# Substitutions in a nanobody against a fungal RNase H-like domain

The target is a reverse transcriptase RNase H-like domain-containing protein from Austropuccinia psidii MF-1, or possibly one domain of it.

Target sequence: MTDFKLPFKLYIDASGDGLGAALHQVQTLNDKPVEGPICFISRQIKPAESRHGASQMECLCLFWASGRLNYFLEGCVFKVITDCTTVKSLSNMKRPNRHILKWKIAIQEYRGNMTIVHKDGNIH

Starting nanobody: QVQLQESGGGLVQAGGSLRLSCAASGRIFTINYAGWYRQAPGKERELVATIRADDSTNYADSVRGRFTIARDNAKNTVYLQMNSLNPEDTAVYYCNAHIRLAGELFAEEYWGQGTQVTVSS

The two are predicted to dock like this:
């Protein structure tokens, strides 16, 4: 069950082999907060993507996941839960390459609704 | 750095009213989302009310019709007006806000330290 009035949680994870994302939402059921899954997506990285460092891979994952899940995320508040804080550095990155710049531009549509949270600080 | 400061808690008789305030300080560009949560002893923290950047609101069923969330963007402050209080509303109330600082692309989540609300019968 999805309630577009409530925030989403977008868990992202990038590995050397692939990109993954899980979309969740916390709703009140029987007067208790219950976090439930909405959907899961994954893909293998492309050969050209295997050269990215860990920080670039996490940024790629965010770019990919937000695009794939735009139906849910467009106009909605959401947290991005990540174990890699380098995603936060997109705004402060000096001299980004063309890939990073393209990813940064693409996710700007969400900037008014997106909150980055390290997984250790994700408490509901 | 952002700090959230709650105020307005205290002791009140059943049927009474309180107004909680949550003031955000720092180089704030936007408050994307804010809310109030509460936690009674031995219970899980629960959502009470939320307000989005477009002023749309949401309330827990247990407080709907009695509590009103609002904000003042000029003061970077979020309010919770609590009317018709009953002893089951007794809890520590926490302010939560998702705030984007000037010059930042993304918002970050902040929590206040909490303010005690006690409703006596």
């Amino acid at each position: 069950m999805t309630d577009f009035k409530l925030p989403f949680k977008l868990y992202i994870d990038a590995s050397g082999d692939g990109l993954g994302a899980a979309l969740h939402q916390v709703q009140t059921l029987n007067d208790k907060p219950v976090e439930g899954p909405i959907c899961f997506i994954s893909r293998q990285i492309k050969p050209a993507e295997s050269r990215h460092g860990a920080s670039q891979m996490e940024c790629l994952c965010l770019f990919w996941a937000s695009g794939r899940l735009n139906y849910f995320l467009e106009g909605c508040v959401f947290k991005v839960i990540t174990d890699c804080t380098t995603v936060k550095s997109l705004s402060n990155m000096k001299r980004p390459n063309r890939h990073i710049l393209k990813w940064k531009i693409a996710i700007q549509e969400y900037r008014g609704n997106m909150t980055i949270v390290h997984k250790d600080g994700n408490i509901h | 750095q952002v700090q959230l400061q709650e105020s307005g808690g205290g002791l009140v008789q059943a049927g009474g009213s309180l107004r909680l305030s949550c003031a955000a300080s720092g180089r704030i560009f936007t408050i994307n989302y804010a809310g109030w949560y509460r936690q009674a002893p031995g219970k899980e923290r629960e959502l009470v009310a939320t307000i989005r950047a477009d002023d749309s609101t949401n309330y827990a069923d247990s407080v709907r019709g009695r509590f009103t969330i609002a904000r003042d963007n000029a003061k970077n402050t979020v309010y919770l007006q609590m009317n018709s209080l009953n002893p089951e509303d007794t809890a520590v109330y926490y302010c939560n806000a998702h705030i984007r600082l000037a010059g930042e692309l993304f918002a970050e989540e902040y929590w206040g330290q909490g303010t005690q609300v006690t409703v006596s019968s």

The site includes a target strand at M114, T115 and I116, flanked by the positively charged K79, K88 and R111. Every structure and outcome here reflects a computer model's view of the interface, not a laboratory measurement.

Each trial alters the baseline, the best design so far. Numbering is sequential along each chain, and residues are the binder's unless assigned to the target.

## L105→K

In CDR3, L105 rests against target S91, Q108 and R111. What would you expect lysine to do to binding?

Probably weaken it, so the baseline stays. No reliable pose emerges, perhaps because a positive charge replaces a nonpolar contact beside target R111.

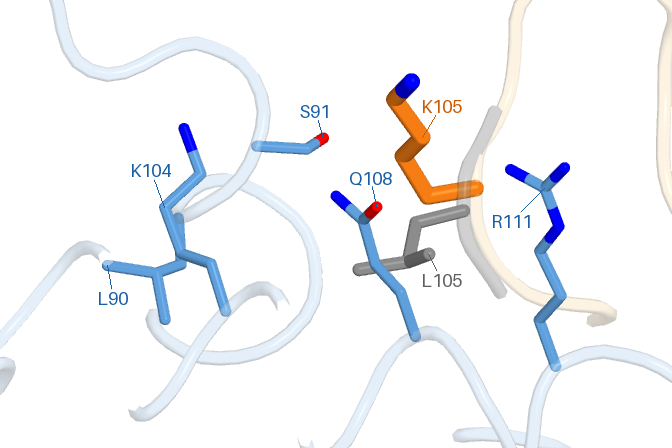
L105→K, with the old side chain gray, the new one orange, and target residues including S91, Q108 and R111 blue. Throughout, dashed lines are the polar contacts of just the one model drawn; the text counts only contacts that most of the models share.

## N58→G, R100→K and F106→M

N58 in CDR2 grazes target K5 and L6. In CDR3, R100 meets target R111, and F106 nestles among target K88, L90, I107, M114 and I116. What is the predicted consequence for binding?

Decline. The variant cannot be placed confidently and is dropped. Losing the aromatic ring may matter, but the substitutions cannot be separated.

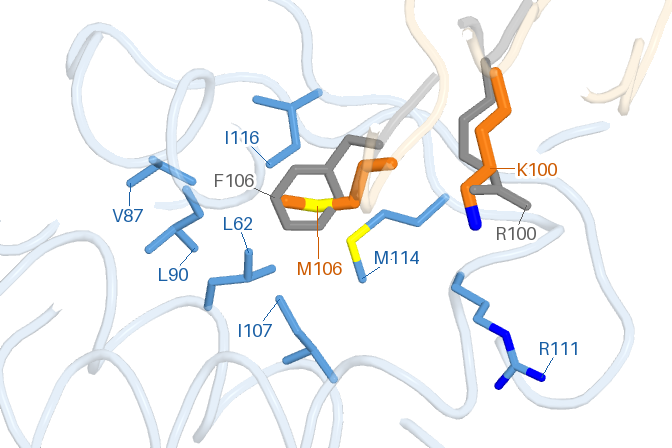
F106→M and R100→K with target L90, I107, R111, M114 and I116.

## R52→W and E104→Q

R52 in CDR2 hydrogen-bonds to the backbone of target G75, and E104 in CDR3 bonds to target S91. Does binding survive intact?

No, it is predicted to weaken, and the baseline stands. The pose is too uncertain to show which substitution is responsible.

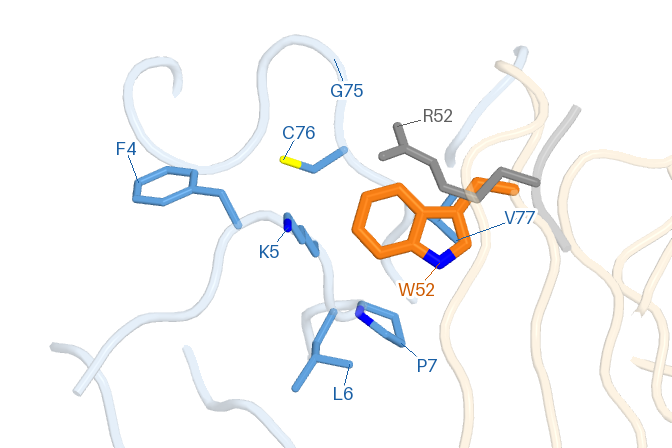
R52→W with target K5, P7, G75 and V77.

## E104→H and E109→N

E104 bonds to target S91, while E109, also in CDR3, forms a salt bridge with target K79. What might replacing both do to binding?

Probably weaken it, so both glutamates stay. Without a dependable pose, the missing charge pair is only a plausible cause.

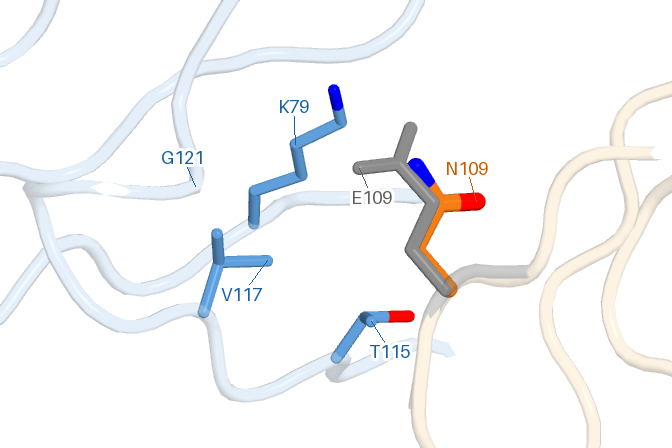
E109→N, laid onto the earlier design's pose, with target K79, T115 and V117.

## R52→N, A107→Y and E108→K

R52 bonds to target G75. In CDR3, A107 pairs backbone to backbone with target M114 and I116, and E108 forms a salt bridge with target K88. Which word describes the predicted effect on binding?

Decline. None is kept, and the pose is unresolved. Tyrosine could crowd the strand pairing, and lysine could repel target K88.

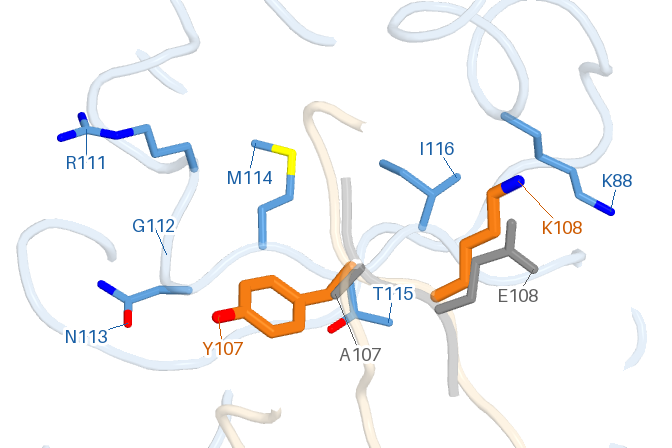
A107→Y and E108→K with target K88, M114, T115 and I116.

## E108→S

E108 offers its negative charge to target K88. Does binding hold up with serine there?

No, predicted binding weakens, and glutamate remains. The model finds no convincing placement. Serine may be too short to engage the target lysine.

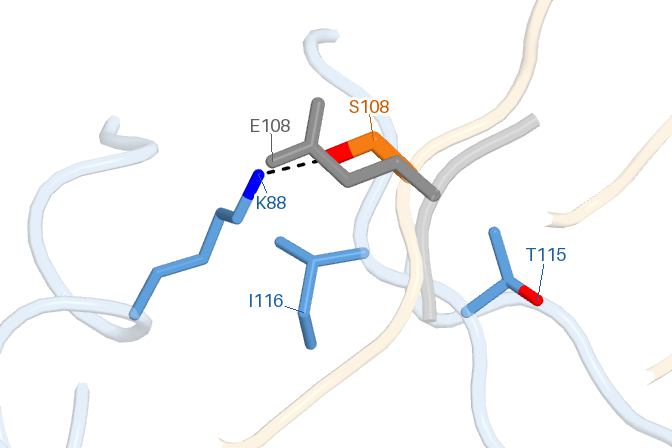
E108→S with target K88, T115 and I116.

## F106→L

F106 occupies the hydrophobic patch around target L90, I107, M114 and I116. How would you expect leucine to affect binding?

It probably weakens it, so phenylalanine stays. No trustworthy pose results. Since leucine is also hydrophobic, the patch seems to need the ring's size or shape.

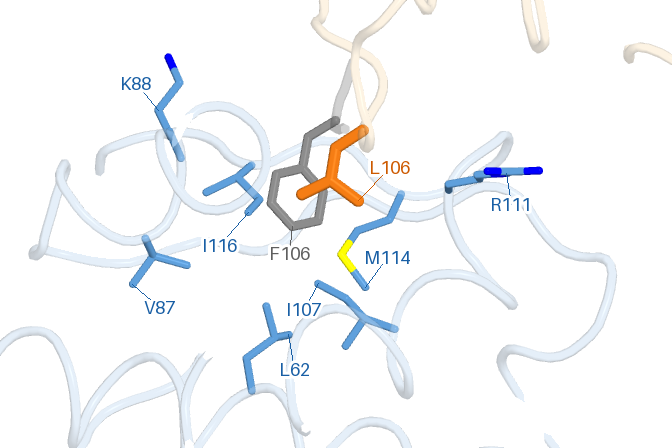
F106→L with target L62, I107, M114 and I116.

## A53→N and A107→G

A53 in CDR2 has no steady partner. A107 pairs with target M114 and I116 and leans on target T115. What is predicted for binding?

Improvement, and a large one. Both substitutions enter the baseline. G107 makes backbone bonds with target M114 and T115, N53 still lacks a steady contact, and N32 trades a bond to target G112 for one to target N113. Glycine may let the loop settle differently along the strand, though neither substitution is tested alone.

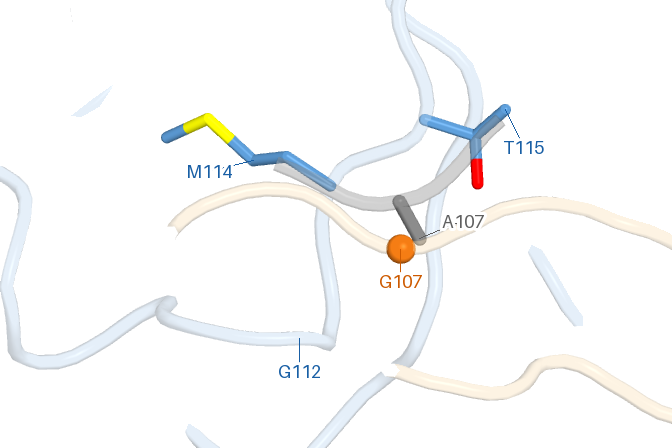
A107→G with target G112, M114 and T115.

## Y33→H, L105→F and G107→A

Y33 in CDR1 touches target P7 and V77. L105 lies against target L90, S91, I107, Q108 and R111, and G107 bonds to the target strand. Does binding come through intact?

No, it weakens in the prediction, leaving the baseline unchanged. H33 loses target P7, F105 loses target L90 but reaches target K104, and A107 touches target G112. With contacts both gained and lost, the cause is unclear.

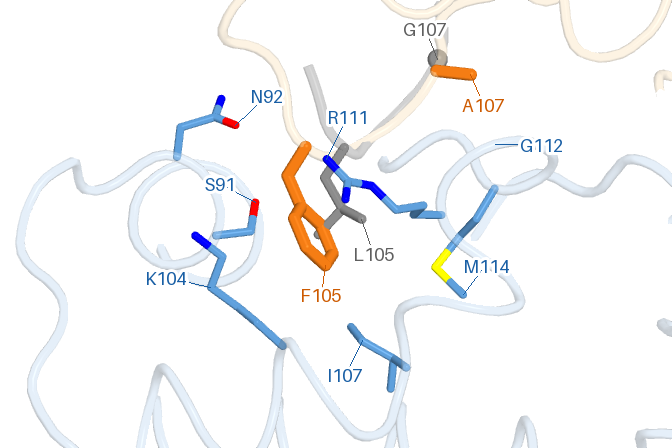
L105→F and G107→A with target S91, K104, R111, G112 and M114.

## R100→T

R100 lies against target R111 and G112. What should threonine do to binding, if anything?

Probably strengthen it, and T100 joins the baseline. It only brushes the target, while in CDR1, F29 gains contact with target R111 and T30 with target G112. Removing a bulky positive side chain beside target R111 likely eases repulsion and lets CDR1 approach.

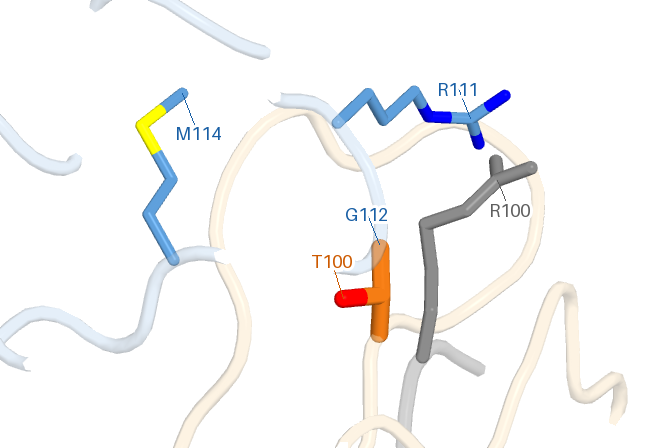
R100→T with target R111, G112 and M114.

## Y33→T, N53→D and E104→L

Y33 covers target P7 and V77, N53 now hydrogen-bonds to target G112 and N113, and E104's backbone bonds to target R111. What verdict sums up the predicted change in binding?

Decline, a steep one, so none is retained. T33 loses target P7 but bonds to target N113, D53 has no steady contact, and L104 only skims target S91 and N92. Aspartate lacks asparagine's side-chain hydrogen-bond donor, which may contribute.

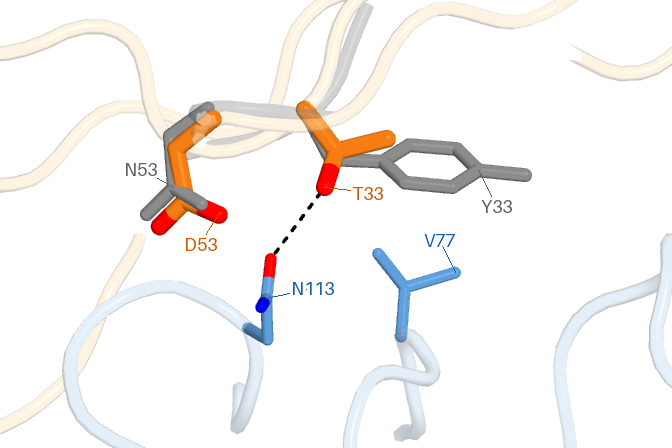
Y33→T and N53→D with target V77 and N113, the old binder laid onto the new pose.

## F29→L, T100→R and E108→Y

F29 rests on target R111 and G112, T100 lightly touches the same area, and E108 pairs with target K88. Is binding preserved?

No, it is predicted to weaken greatly, and the baseline holds. No clear pose emerges. Renewed repulsion from target R111 is a reasonable suspect, although the other substitutions may add to it.

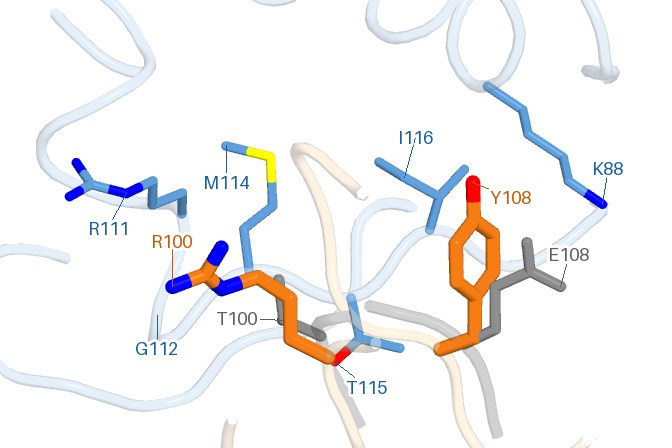
E108→Y and T100→R with target K88, R111, G112 and I116.

## T30→N and N32→I

In CDR1, T30 and N32 both touch target G112, and N32 bonds to the backbone of target M114. What would you expect this pair to do to binding?

Probably nothing much, and the pair is not adopted. N30 bonds to the backbone of target G112, while I32 contacts target V77, G112 and N113. These gains may offset the lost hydrogen bonds.

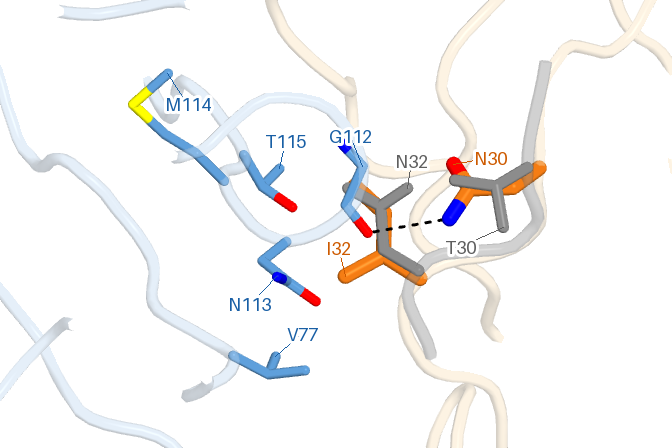
N32→I and T30→N with target V77, G112, N113 and M114.

## N32→I, N96→R and H98→S

N32 meets target G112 and M114. In CDR3, N96 has no steady partner, while H98 touches target K79 and bonds to target T115. What is the computed effect on binding?

Improvement. All three pass into the baseline. I32 fits against target V77, G112, N113 and M114, and S98 keeps the bond to target T115. R96 reaches target I123 and the backbone of target H124, despite the like charge of target K79 nearby. The broader interface may explain the gain, but no single substitution can be credited.

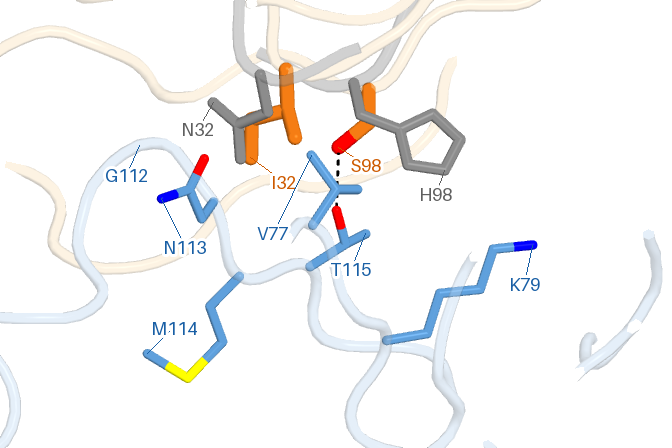
N32→I and H98→S with target V77, K79, M114 and T115.

## R52→L, A102→R and E108→Y

R52 now bonds to the backbone of target K5 and touches target V77. A102 in CDR3 grazes target R111, and E108 pairs with target K88. Does binding survive intact?

Yes, it is predicted to stay about the same, and the baseline is retained. L52 and R102 make only glancing contact. Y108 lies against target K88 and I116, possibly compensating for the lost salt bridge.

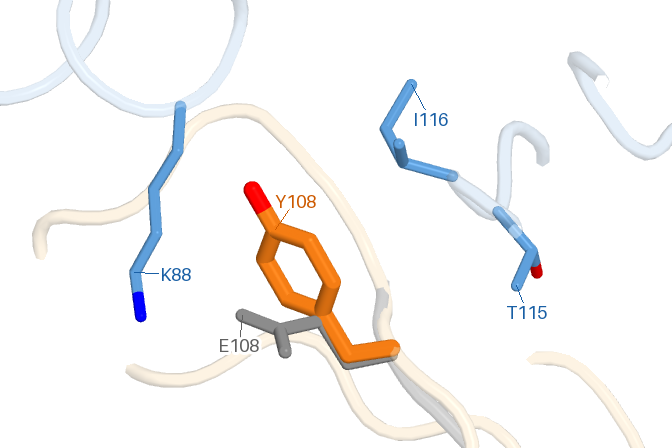
E108→Y with target K88, T115 and I116.

## R52→L and E108→Y

R52 again starts against target K5 and V77, and E108 against target K88. What should these two substitutions do to binding on their own?

Probably little, so the baseline stays. L52 touches target P7, and Y108 again meets target K88 and I116. The similar outcome suggests that A102→R makes little difference in the previous trial.

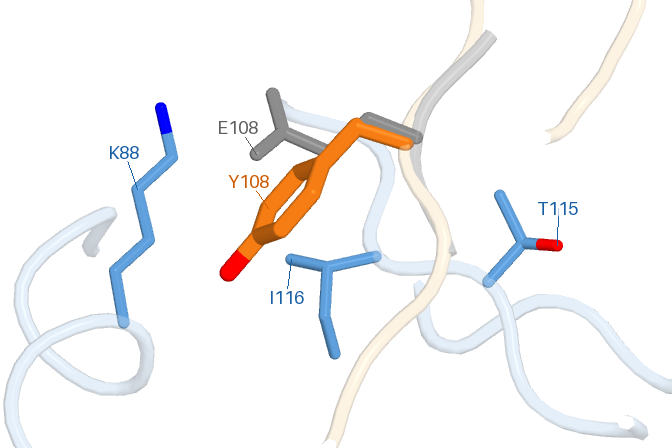
E108→Y beside target K88, T115 and I116.

## What this target wants from a binder

The best design carries N32→I, A53→N, N96→R, H98→S, R100→T and A107→G. It is predicted to bind far better than the start, with a confidently modelled interface.

Final sequence: QVQLQESGGGLVQAGGSLRLSCAASGRIFTIIYAGWYRQAPGKERELVATIRNDDSTNYADSVRGRFTIARDNAKNTVYLQMNSLNPEDTAVYYCRASITLAGELFGEEYWGQGTQVTVSS

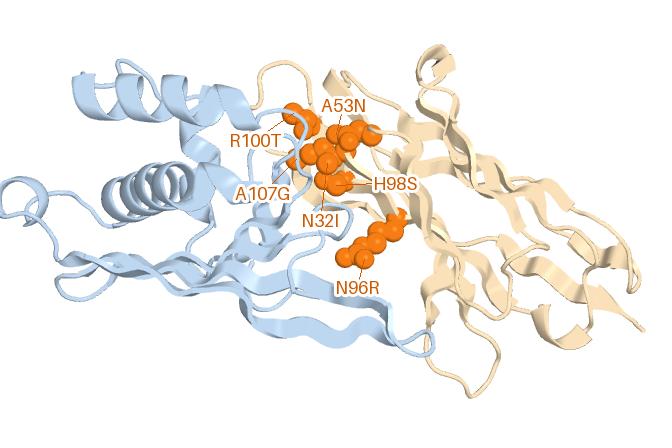
The final complex, with the target pale blue, the binder pale orange, and side chains that differ from the start as orange spheres.

The predictions favor an interface carried by CDR3: an aromatic F106 in the hydrophobic patch, a nonpolar L105 beside it, and backbone pairing with the target strand at 107. Glycine there, together with asparagine at 53, gives the largest predicted gain. An acidic E109 complements target K79. Position 108 appears to need a side chain that reaches target K88, with glutamate suitable and tyrosine tolerated alongside R52→L.

Around this core, the predictions favor a small, neutral T100, with Y33 against target V77 and N53 bonding to target G112 and N113. I32, R96 and S98 are favored as a group. The predictions argue against arginine at 100 or lysine at 105, both near target R111, and against shrinking F106 to leucine or E108 to serine.